# Reading a nanobody interface on a MarR regulator

An aspartate sits on a helix, its negative charge right beside an oily methionine, with loops on either side. This is our site, on a MarR family transcriptional regulator from Burkholderiaceae, and our binder is a 125-residue nanobody. Every structure and binding effect here is a prediction and could be mistaken.

The target: MDDFFSARTGHRVSETQQDSFHTMPVSELSAKQQMVMDCFDSPETLLAREDISARTNLKLSSVCGRARELLDAERLAKRGTRKCTATGKSQELLGLPVA

The starting nanobody: QVQLVESGGGVVQTGDSLMLSCTVSGHTSSVKSVGWFRQTPRKQREFVAAINWDTGIAIYGNSVKGRFTVSRDNAKNMVYLRMNSLKPEDTAVYFCAVNLKRWYLTGSPERYDYWGQGTQVTVSS

Backbone model:
Amino acid sequence: MDDFFSARTGHRVSETQQDSFHTMPVSELSAKQQMVMDCFDSPETLLAREDISARTNLKLSSVCGRARELLDAERLAKRGTRKCTATGKSQELLGLPVA
Amino acid sequence: QVQLVESGGGVVQTGDSLMLSCTVSGHTSSVKSVGWFRQTPRKQREFVAAINWDTGIAIYGNSVKGRFTVSRDNAKNMVYLRMNSLKPEDTAVYFCAVNLKRWYLTGSPERYDYWGQGTQVTVSS
Repeated sequence: MDDFFSARTGHRVSETQQDSFHTMPVSELSAKQQMVMDCFDSPETLLAREDISARTNLKLSSVCGRARELLDAERLAKRGTRKCTATGKSQELLGLPVA
Repeated sequence: QVQLVESGGGVVQTGDSLMLSCTVSGHTSSVKSVGWFRQTPRKQREFVAAINWDTGIAIYGNSVKGRFTVSRDNAKNMVYLRMNSLKPEDTAVYFCAVNLKRWYLTGSPERYDYWGQGTQVTVSS
């Protein structure tokens, strides 16, 4: 079973695998992927997808797509949770990968 | 100011291995990551690999993934590119570059602040 590989740009989203010709180039970031990555301005920066949406003015759905791509490509990592006071639900925090 | 010097280029045969070195000097405390790029006369610069200076985490271009390895030695201010299973398509001038501003790794050349002069790698069929 092959997962959608998140290194793809949002415009050309397709089913991807971690092997060979179906993976997005990991090295090339789309404009929206770069906007998301630019939010992480230190190794300690942790942001929920909603924080990224607010900082970039991208729709939350667009941020979620880019985050999944960047997580699958290991350009971002899951680094904790925070409770959203407005909804009471846990929000996953993203950050730069750590060794 | 940061200065970069590549070395280790040369002429090799298809299937050979080669290791390139990048010496980083100057204000090296500001370096966040080092990238390797390559260029042939008729194409835009192609991303090869990048490595986080502090963590050693790396990313690779799809055309070299599984064949090339980037590593670093911060005590010597060196970054290495080990190239295995070389193909004629790998023939290019190889450049190293430093990113001083962004903590994330990227293959976008415009994000790199200083560049070396390059070293030629030629792979004969």

Numbering runs sequentially along each chain, without an antibody scheme. Each round makes replacements in the nanobody and is compared with the current lead, initially the starting design, which cannot be placed on the target with confidence.

## CDR3 and the helix

What's the likely effect of tryptophan in place of Tyr104, with aspartate in place of Ser108? Likely a gain in binding. A credible complex appears, with Trp104 resting against the target's Leu29, Gln34, Met37 and Asp38 and hydrogen bonding to that aspartate. An indole suits such a mixed patch, offering a broad nonpolar face and an NH donor. Asp108 only grazes the target's Ser27, so tryptophan is the likelier cause. Both replacements enter the current lead.

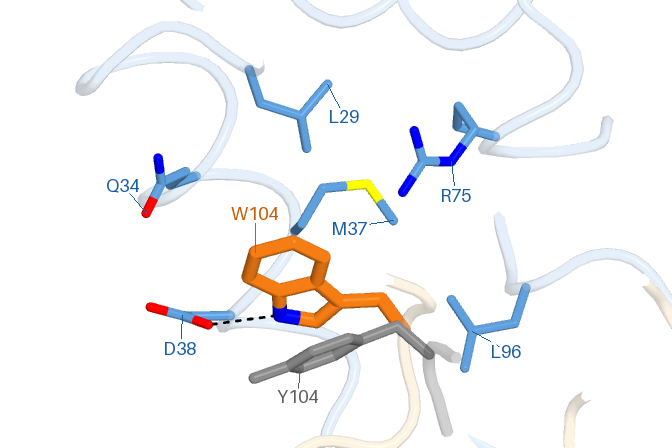
Tryptophan in place of Tyr104 near Leu29, Gln34, Met37 and Asp38, with the old side chain gray, the new one orange and the target's residues blue. Here and below, any dashes link polar atoms that lie close in one sampled model; the description keeps to bonds found in a majority of the models.

Which direction does binding move with arginine in place of Ile57, tyrosine in place of Trp104 and lysine in place of Arg111? Downward, by prediction, and the placement becomes uncertain. Ile57 lay along the target's nonpolar tail, Pro97 to Ala99, while Trp104 covered the helix and Arg111 hydrogen bonded to its Gln34. Any of these replacements could be responsible.

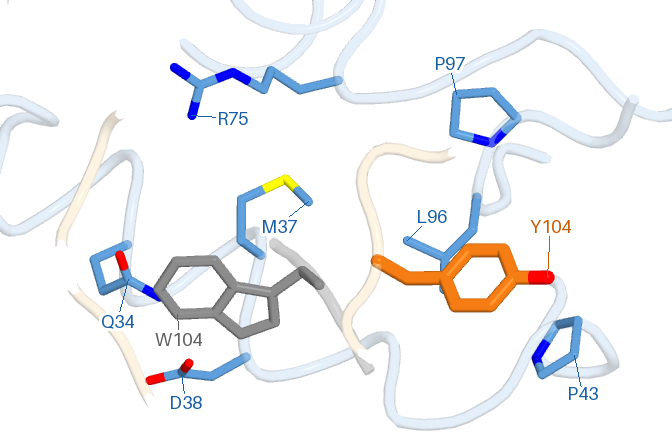
Tyrosine in place of Trp104, with the target's Gln34, Met37 and Asp38.

## CDR2 and the target's tail

Is aspartate in place of Thr55, with glutamine in place of Gly107, a stronger binder, a weaker one or no change? A much weaker one, as modelled, with no dependable arrangement. Thr55 leaned on the target's Val98, an unwelcoming neighbour for a charge. Gly107 only brushed the target's Ser27, but its loop may need glycine's flexibility.

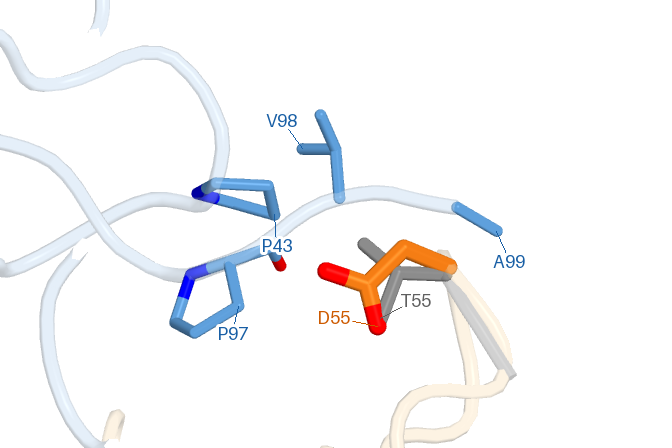
Aspartate in place of Thr55, overlaid on the earlier pose, near the target's Pro43 and Val98.

Would valine in place of Asp54, glycine in place of Ile57 and serine in place of Asp108 mature affinity? Yes, the predicted gain is large. Valine settles on the target's Pro43, which aspartate hardly reached, and Ser108 hydrogen bonds to the backbone of the target's Ser27. Glycine gives up most of isoleucine's contact with the tail, but the nanobody repositions: its Thr55 now meets Pro43 and bonds to the Pro97 backbone, and its Phe47 reaches the target's Val26. Less bulk may allow a better fit, though the credit cannot be divided. This becomes the current lead.

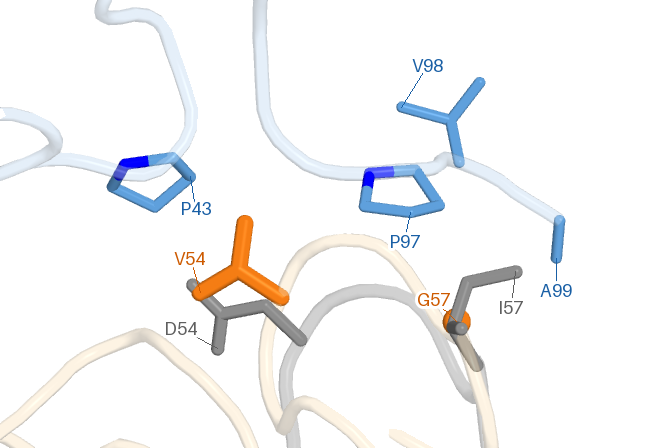
Glycine in place of Ile57 and valine in place of Asp54, with the target's Pro43, Pro97, Val98 and Ala99.

## The aromatic pair and its surroundings

What should we expect from isoleucine in place of Thr55, phenylalanine in place of Trp103 and leucine in place of Trp104? Greatly diminished binding is expected, and no trustworthy complex emerges. Trp103 lay across the target's Asp41, Ser42 and Pro43, bonding to the Asp41 backbone. Each new side chain lacks its predecessor's hydrogen bond donor, so nonpolar character alone seems insufficient.

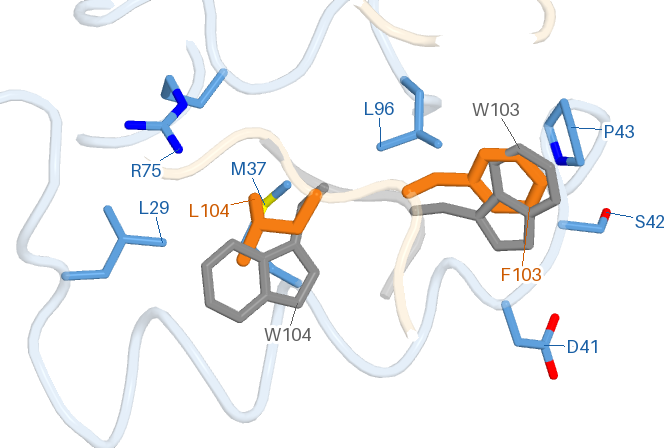
Leucine in place of Trp104 and phenylalanine in place of Trp103, overlaid on the earlier pose, near the target's Met37, Asp41 and Pro43.

What's the likely effect of isoleucine in place of Thr55 with tyrosine in place of Trp104? Likely a loss in binding. Tyrosine hydrogen bonds to the target's Gln34 and Asp38 but no longer covers Leu29. Isoleucine adds contact with the target's Leu96 while forfeiting the bond to Pro97. The nanobody shifts, parting its Ile59 from Val26 and its Leu105 from Arg75. The new contacts apparently cannot repay those losses.

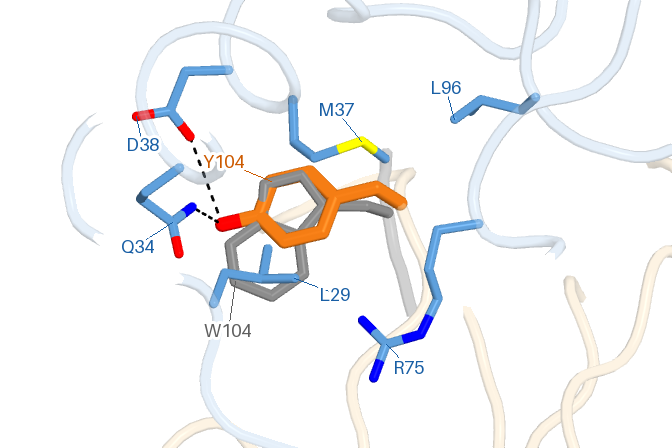
Tyrosine in place of Trp104, with the target's Leu29, Gln34, Met37 and Asp38.

Which way does binding go with tryptophan in place of Ile59, glycine in place of Trp104 and serine in place of Thr106? Steeply downward, in the prediction. Trp59 keeps the target's Val26 and Arg75 and adds Ser27, while position 106 remains marginal. Glycine, however, only skims the target's Met37 and Leu96, and the nanobody's Phe47 leaves Val26. Emptying the indole's space is probably the main cost.

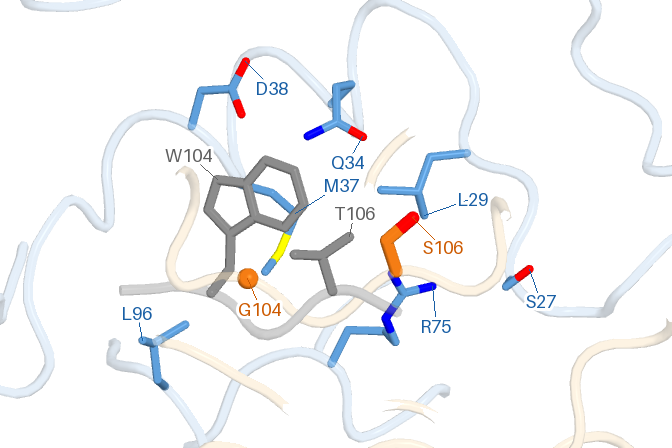
Glycine in place of Trp104 and serine in place of Thr106, with the target's Leu29, Met37, Asp38 and Arg75.

Where would you sort glutamine in place of Asn52, aspartate in place of Val54 and asparagine in place of Arg111: stronger, weaker or unchanged? Much weaker, by prediction, with the docking unresolved. Asn52 had little contact, Val54 covered the target's Pro43, and Arg111 reached its Gln34. An earlier lead docked with Asp54, so that charge alone is an incomplete explanation.

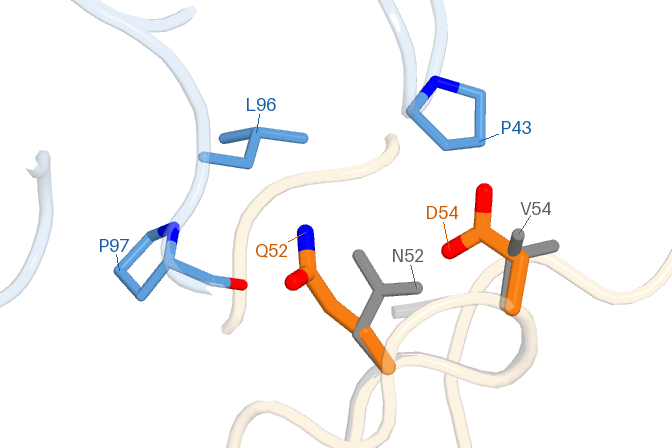
Aspartate in place of Val54 and glutamine in place of Asn52, overlaid on the earlier pose, near the target's Pro43, Leu96 and Pro97.

Would serine in place of Trp103 and leucine in place of Arg111 mature affinity? No, predicted affinity erodes badly, and no reliable placement remains. Serine is too small to span the target's Asp41 to Pro43 as tryptophan did, and leucine's side chain cannot hydrogen bond to Gln34. Either loss could matter.

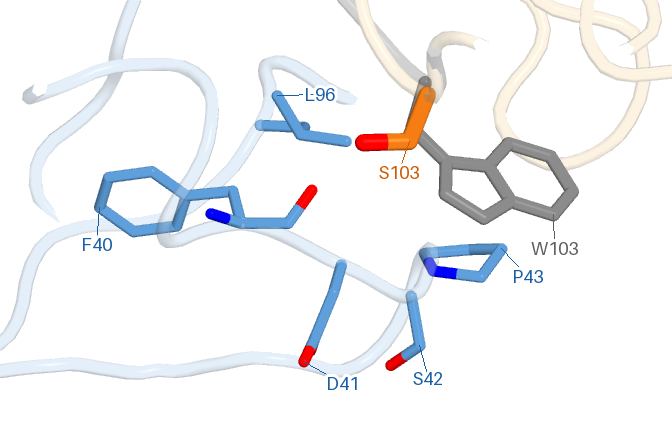
Serine in place of Trp103, overlaid on the earlier pose, beside the target's Asp41, Ser42 and Pro43.

## The edges of the site

What is the expected effect of phenylalanine in place of Gly56 and isoleucine in place of Leu105? Essentially none is expected, so the current lead stays. Phenylalanine, like glycine, scarcely meets the target's Ala99. The nanobody moves, and position 105 loses its backbone hydrogen bond to the target's Arg75, which suggests that this bond is dispensable here.

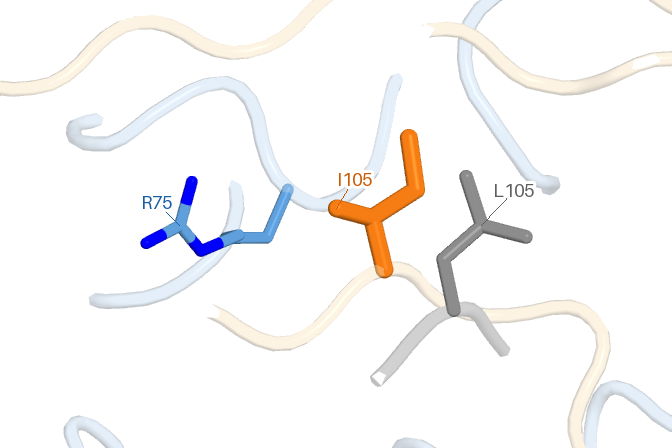
Isoleucine in place of Leu105, with the target's Arg75.

What's likely with glutamate in place of Val54 and phenylalanine in place of Gly57? Likely a loss in binding. Glutamate still touches the target's Pro43 but approaches its Glu44, a like charge. Phenylalanine finds the target's Glu74 and Pro97, yet in the altered pose Thr55 loses Pro43 and its Pro97 bond, and Phe47 loses Val26. Repulsion and crowding may both contribute.

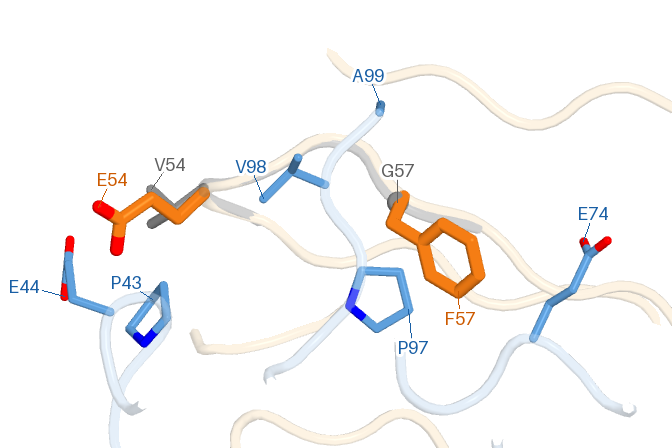
Phenylalanine in place of Gly57 and glutamate in place of Val54, with the old binder overlaid on the new pose, near the target's Pro43, Glu44, Glu74 and Pro97.

Which direction does binding take with tyrosine in place of both Gly57 and Leu105? Sharply downward, as computed, with no convincing complex. Gly57 sat lightly by the target's tail, and Leu105 bonded to Arg75 through its backbone. The new rings may not fit, but without a reliable structure that is conjecture.

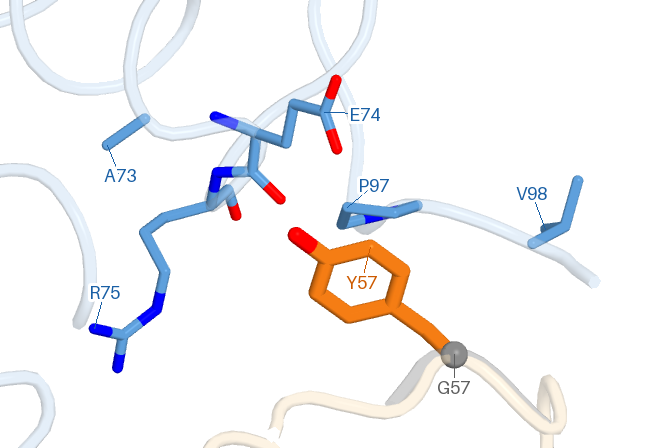
Tyrosine in place of Gly57, overlaid on the earlier pose, near the target's Glu74, Arg75 and Pro97.

## Charged and polar partners

Stronger, weaker or unchanged with asparagine in place of Arg102 and threonine in place of Arg111? Much weaker, the prediction says. Arg102's salt bridge to the target's Asp38 dwindles to a glancing touch, and Thr111 lets go of Gln34. The nanobody's Phe47 and Ile59 also slide off the target's Val26. Short, neutral side chains seem to lack the reach and charge that this helix favors.

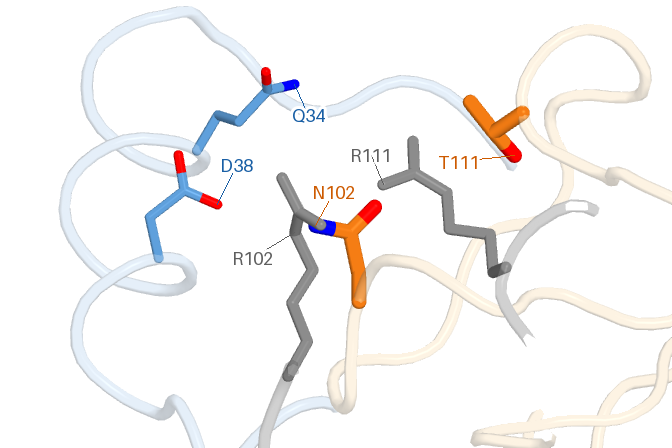
Asparagine in place of Arg102 and threonine in place of Arg111, with the target's Gln34 and Asp38.

Would alanine in place of Gly56, with glutamine in place of both Trp103 and Arg111, mature affinity? No, modelled affinity falls heavily and the placement becomes doubtful. Position 56 has already accepted phenylalanine, so suspicion falls on the glutamines. They can donate hydrogen bonds, but supply neither tryptophan's broad face at the target's Pro43 nor arginine's length toward Gln34.

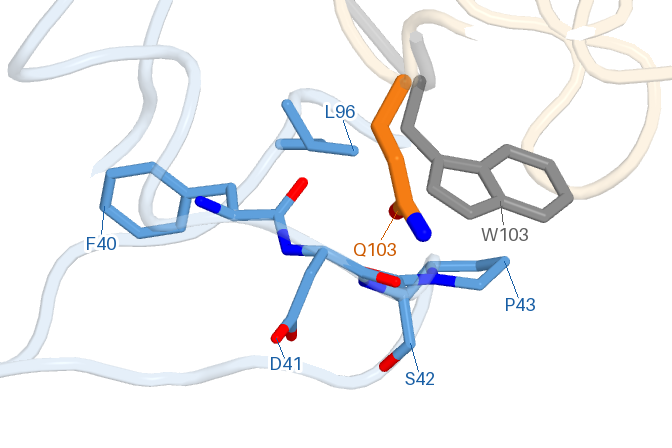
Glutamine in place of Trp103, overlaid on the earlier pose, beside the target's Asp41, Ser42 and Pro43.

What do you expect from valine in place of Leu105 and aspartate in place of Gly107? Binding is expected to diminish greatly. Asp107 forms a salt bridge with the target's Arg75, but position 105 loses its backbone bond there, and Phe47 and Ile59 both leave the target's Val26. An attractive charge pair may not be worth the rearrangement that accompanies it.

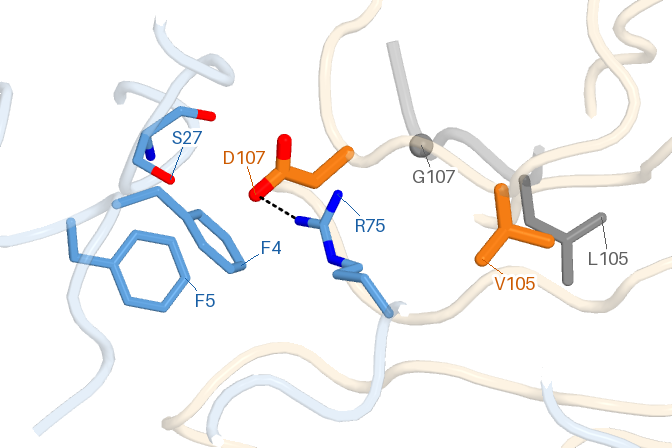
Aspartate in place of Gly107 and valine in place of Leu105, with the target's Ser27 and Arg75.

What's the likely effect of methionine in place of Ile59, histidine in place of Arg102 and isoleucine in place of Leu105? Likely a loss in binding. Methionine keeps the target's Arg75 but drops Val26, Ile105 loses the backbone bond, and histidine abandons Asp38. A new salt bridge from the nanobody's Lys65 to the target's Glu74 does not compensate. Since Ile105 was tolerated earlier, losing Arg102 is a plausible cause.

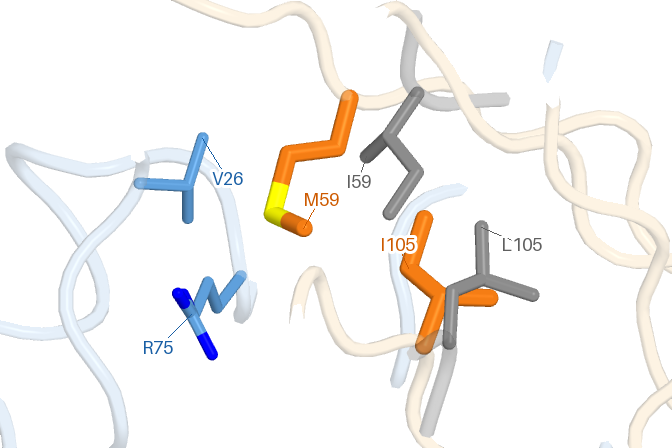
Methionine in place of Ile59 and isoleucine in place of Leu105, with the target's Val26 and Arg75.

Which way does binding move with isoleucine in place of Arg102 and glutamate in place of Arg111? Far downward, by prediction, with no secure docking. Isoleucine cannot form the salt bridge to the target's Asp38, and glutamate puts negative charge where arginine met Gln34, a helical turn from that aspartate. Both plausibly work against this acidic surface.

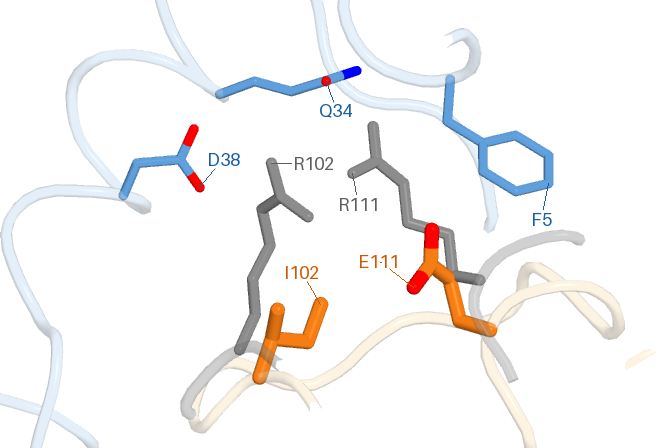
Glutamate in place of Arg111 and isoleucine in place of Arg102, overlaid on the earlier pose, near the target's Gln34 and Asp38.

How would you sort histidine in place of Ile59 with aspartate in place of Asn99: stronger, weaker or unchanged? A stronger binder, as predicted. Histidine lies against the target's Arg75 and adds a hydrogen bond that isoleucine could not offer. With the accompanying shift, Trp104 gains contact with the target's Asp38, although positions 47 and 59 release Val26. The nanobody's residue 99 has no lasting target contact before or after, so contacts cannot explain its part. Both replacements are kept.

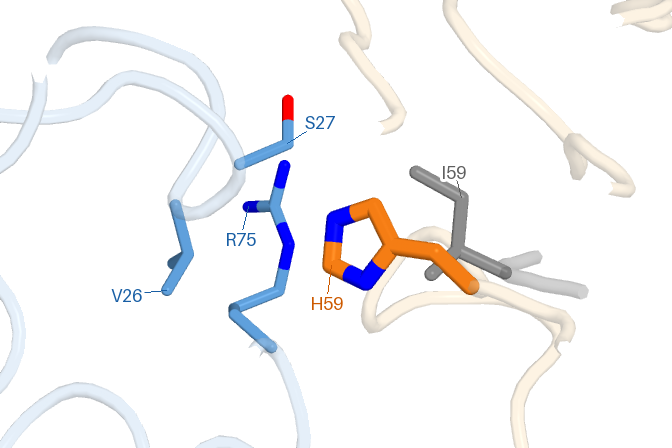
Histidine in place of Ile59, with the target's Val26, Ser27 and Arg75.

## What this target asks of a binder

That design is the best overall, with a confidently modelled interface and far better predicted binding than the start. It carries the replacements Val54, Gly57, His59, Asp99 and Trp104.

Its sequence: QVQLVESGGGVVQTGDSLMLSCTVSGHTSSVKSVGWFRQTPRKQREFVAAINWVTGGAHYGNSVKGRFTVSRDNAKNMVYLRMNSLKPEDTAVYFCAVDLKRWWLTGSPERYDYWGQGTQVTVSS

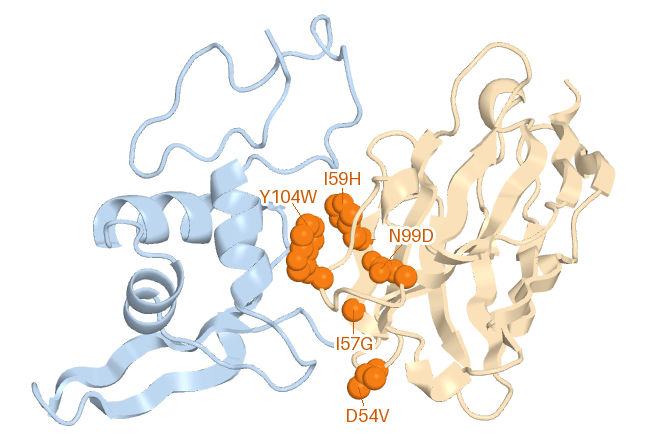
The final complex, with the target pale blue, the binder pale orange and side chains that differ from the start as orange spheres.

Because replacements always came in groups, individual preferences are inferences. In CDR3, the predictions favor a large aromatic donor, Trp104, over the target's Leu29, Gln34, Met37 and Asp38, with a long cation, Arg102, pairing with Asp38. Trp103 covers the target's Asp41 to Pro43, Leu105's backbone meets Arg75, and Ser108 hydrogen bonds to Glu28. Arg111 is worth keeping too: every variant without it fared worse, although its Gln34 bond is not evident in the final complex.

In CDR2, they favor nonpolar Val54 on the target's Pro43, small polar Thr55 bonding to the tail's backbone, glycine at 57, and His59 as a hydrogen bonding partner for the target's Arg75.

They argue against shrinking either CDR3 tryptophan, removing the charges at 102 and 111, putting acids at 54 or 55, adding bulk at 57 or 107, and gaining an isolated salt bridge at the expense of the surrounding fit.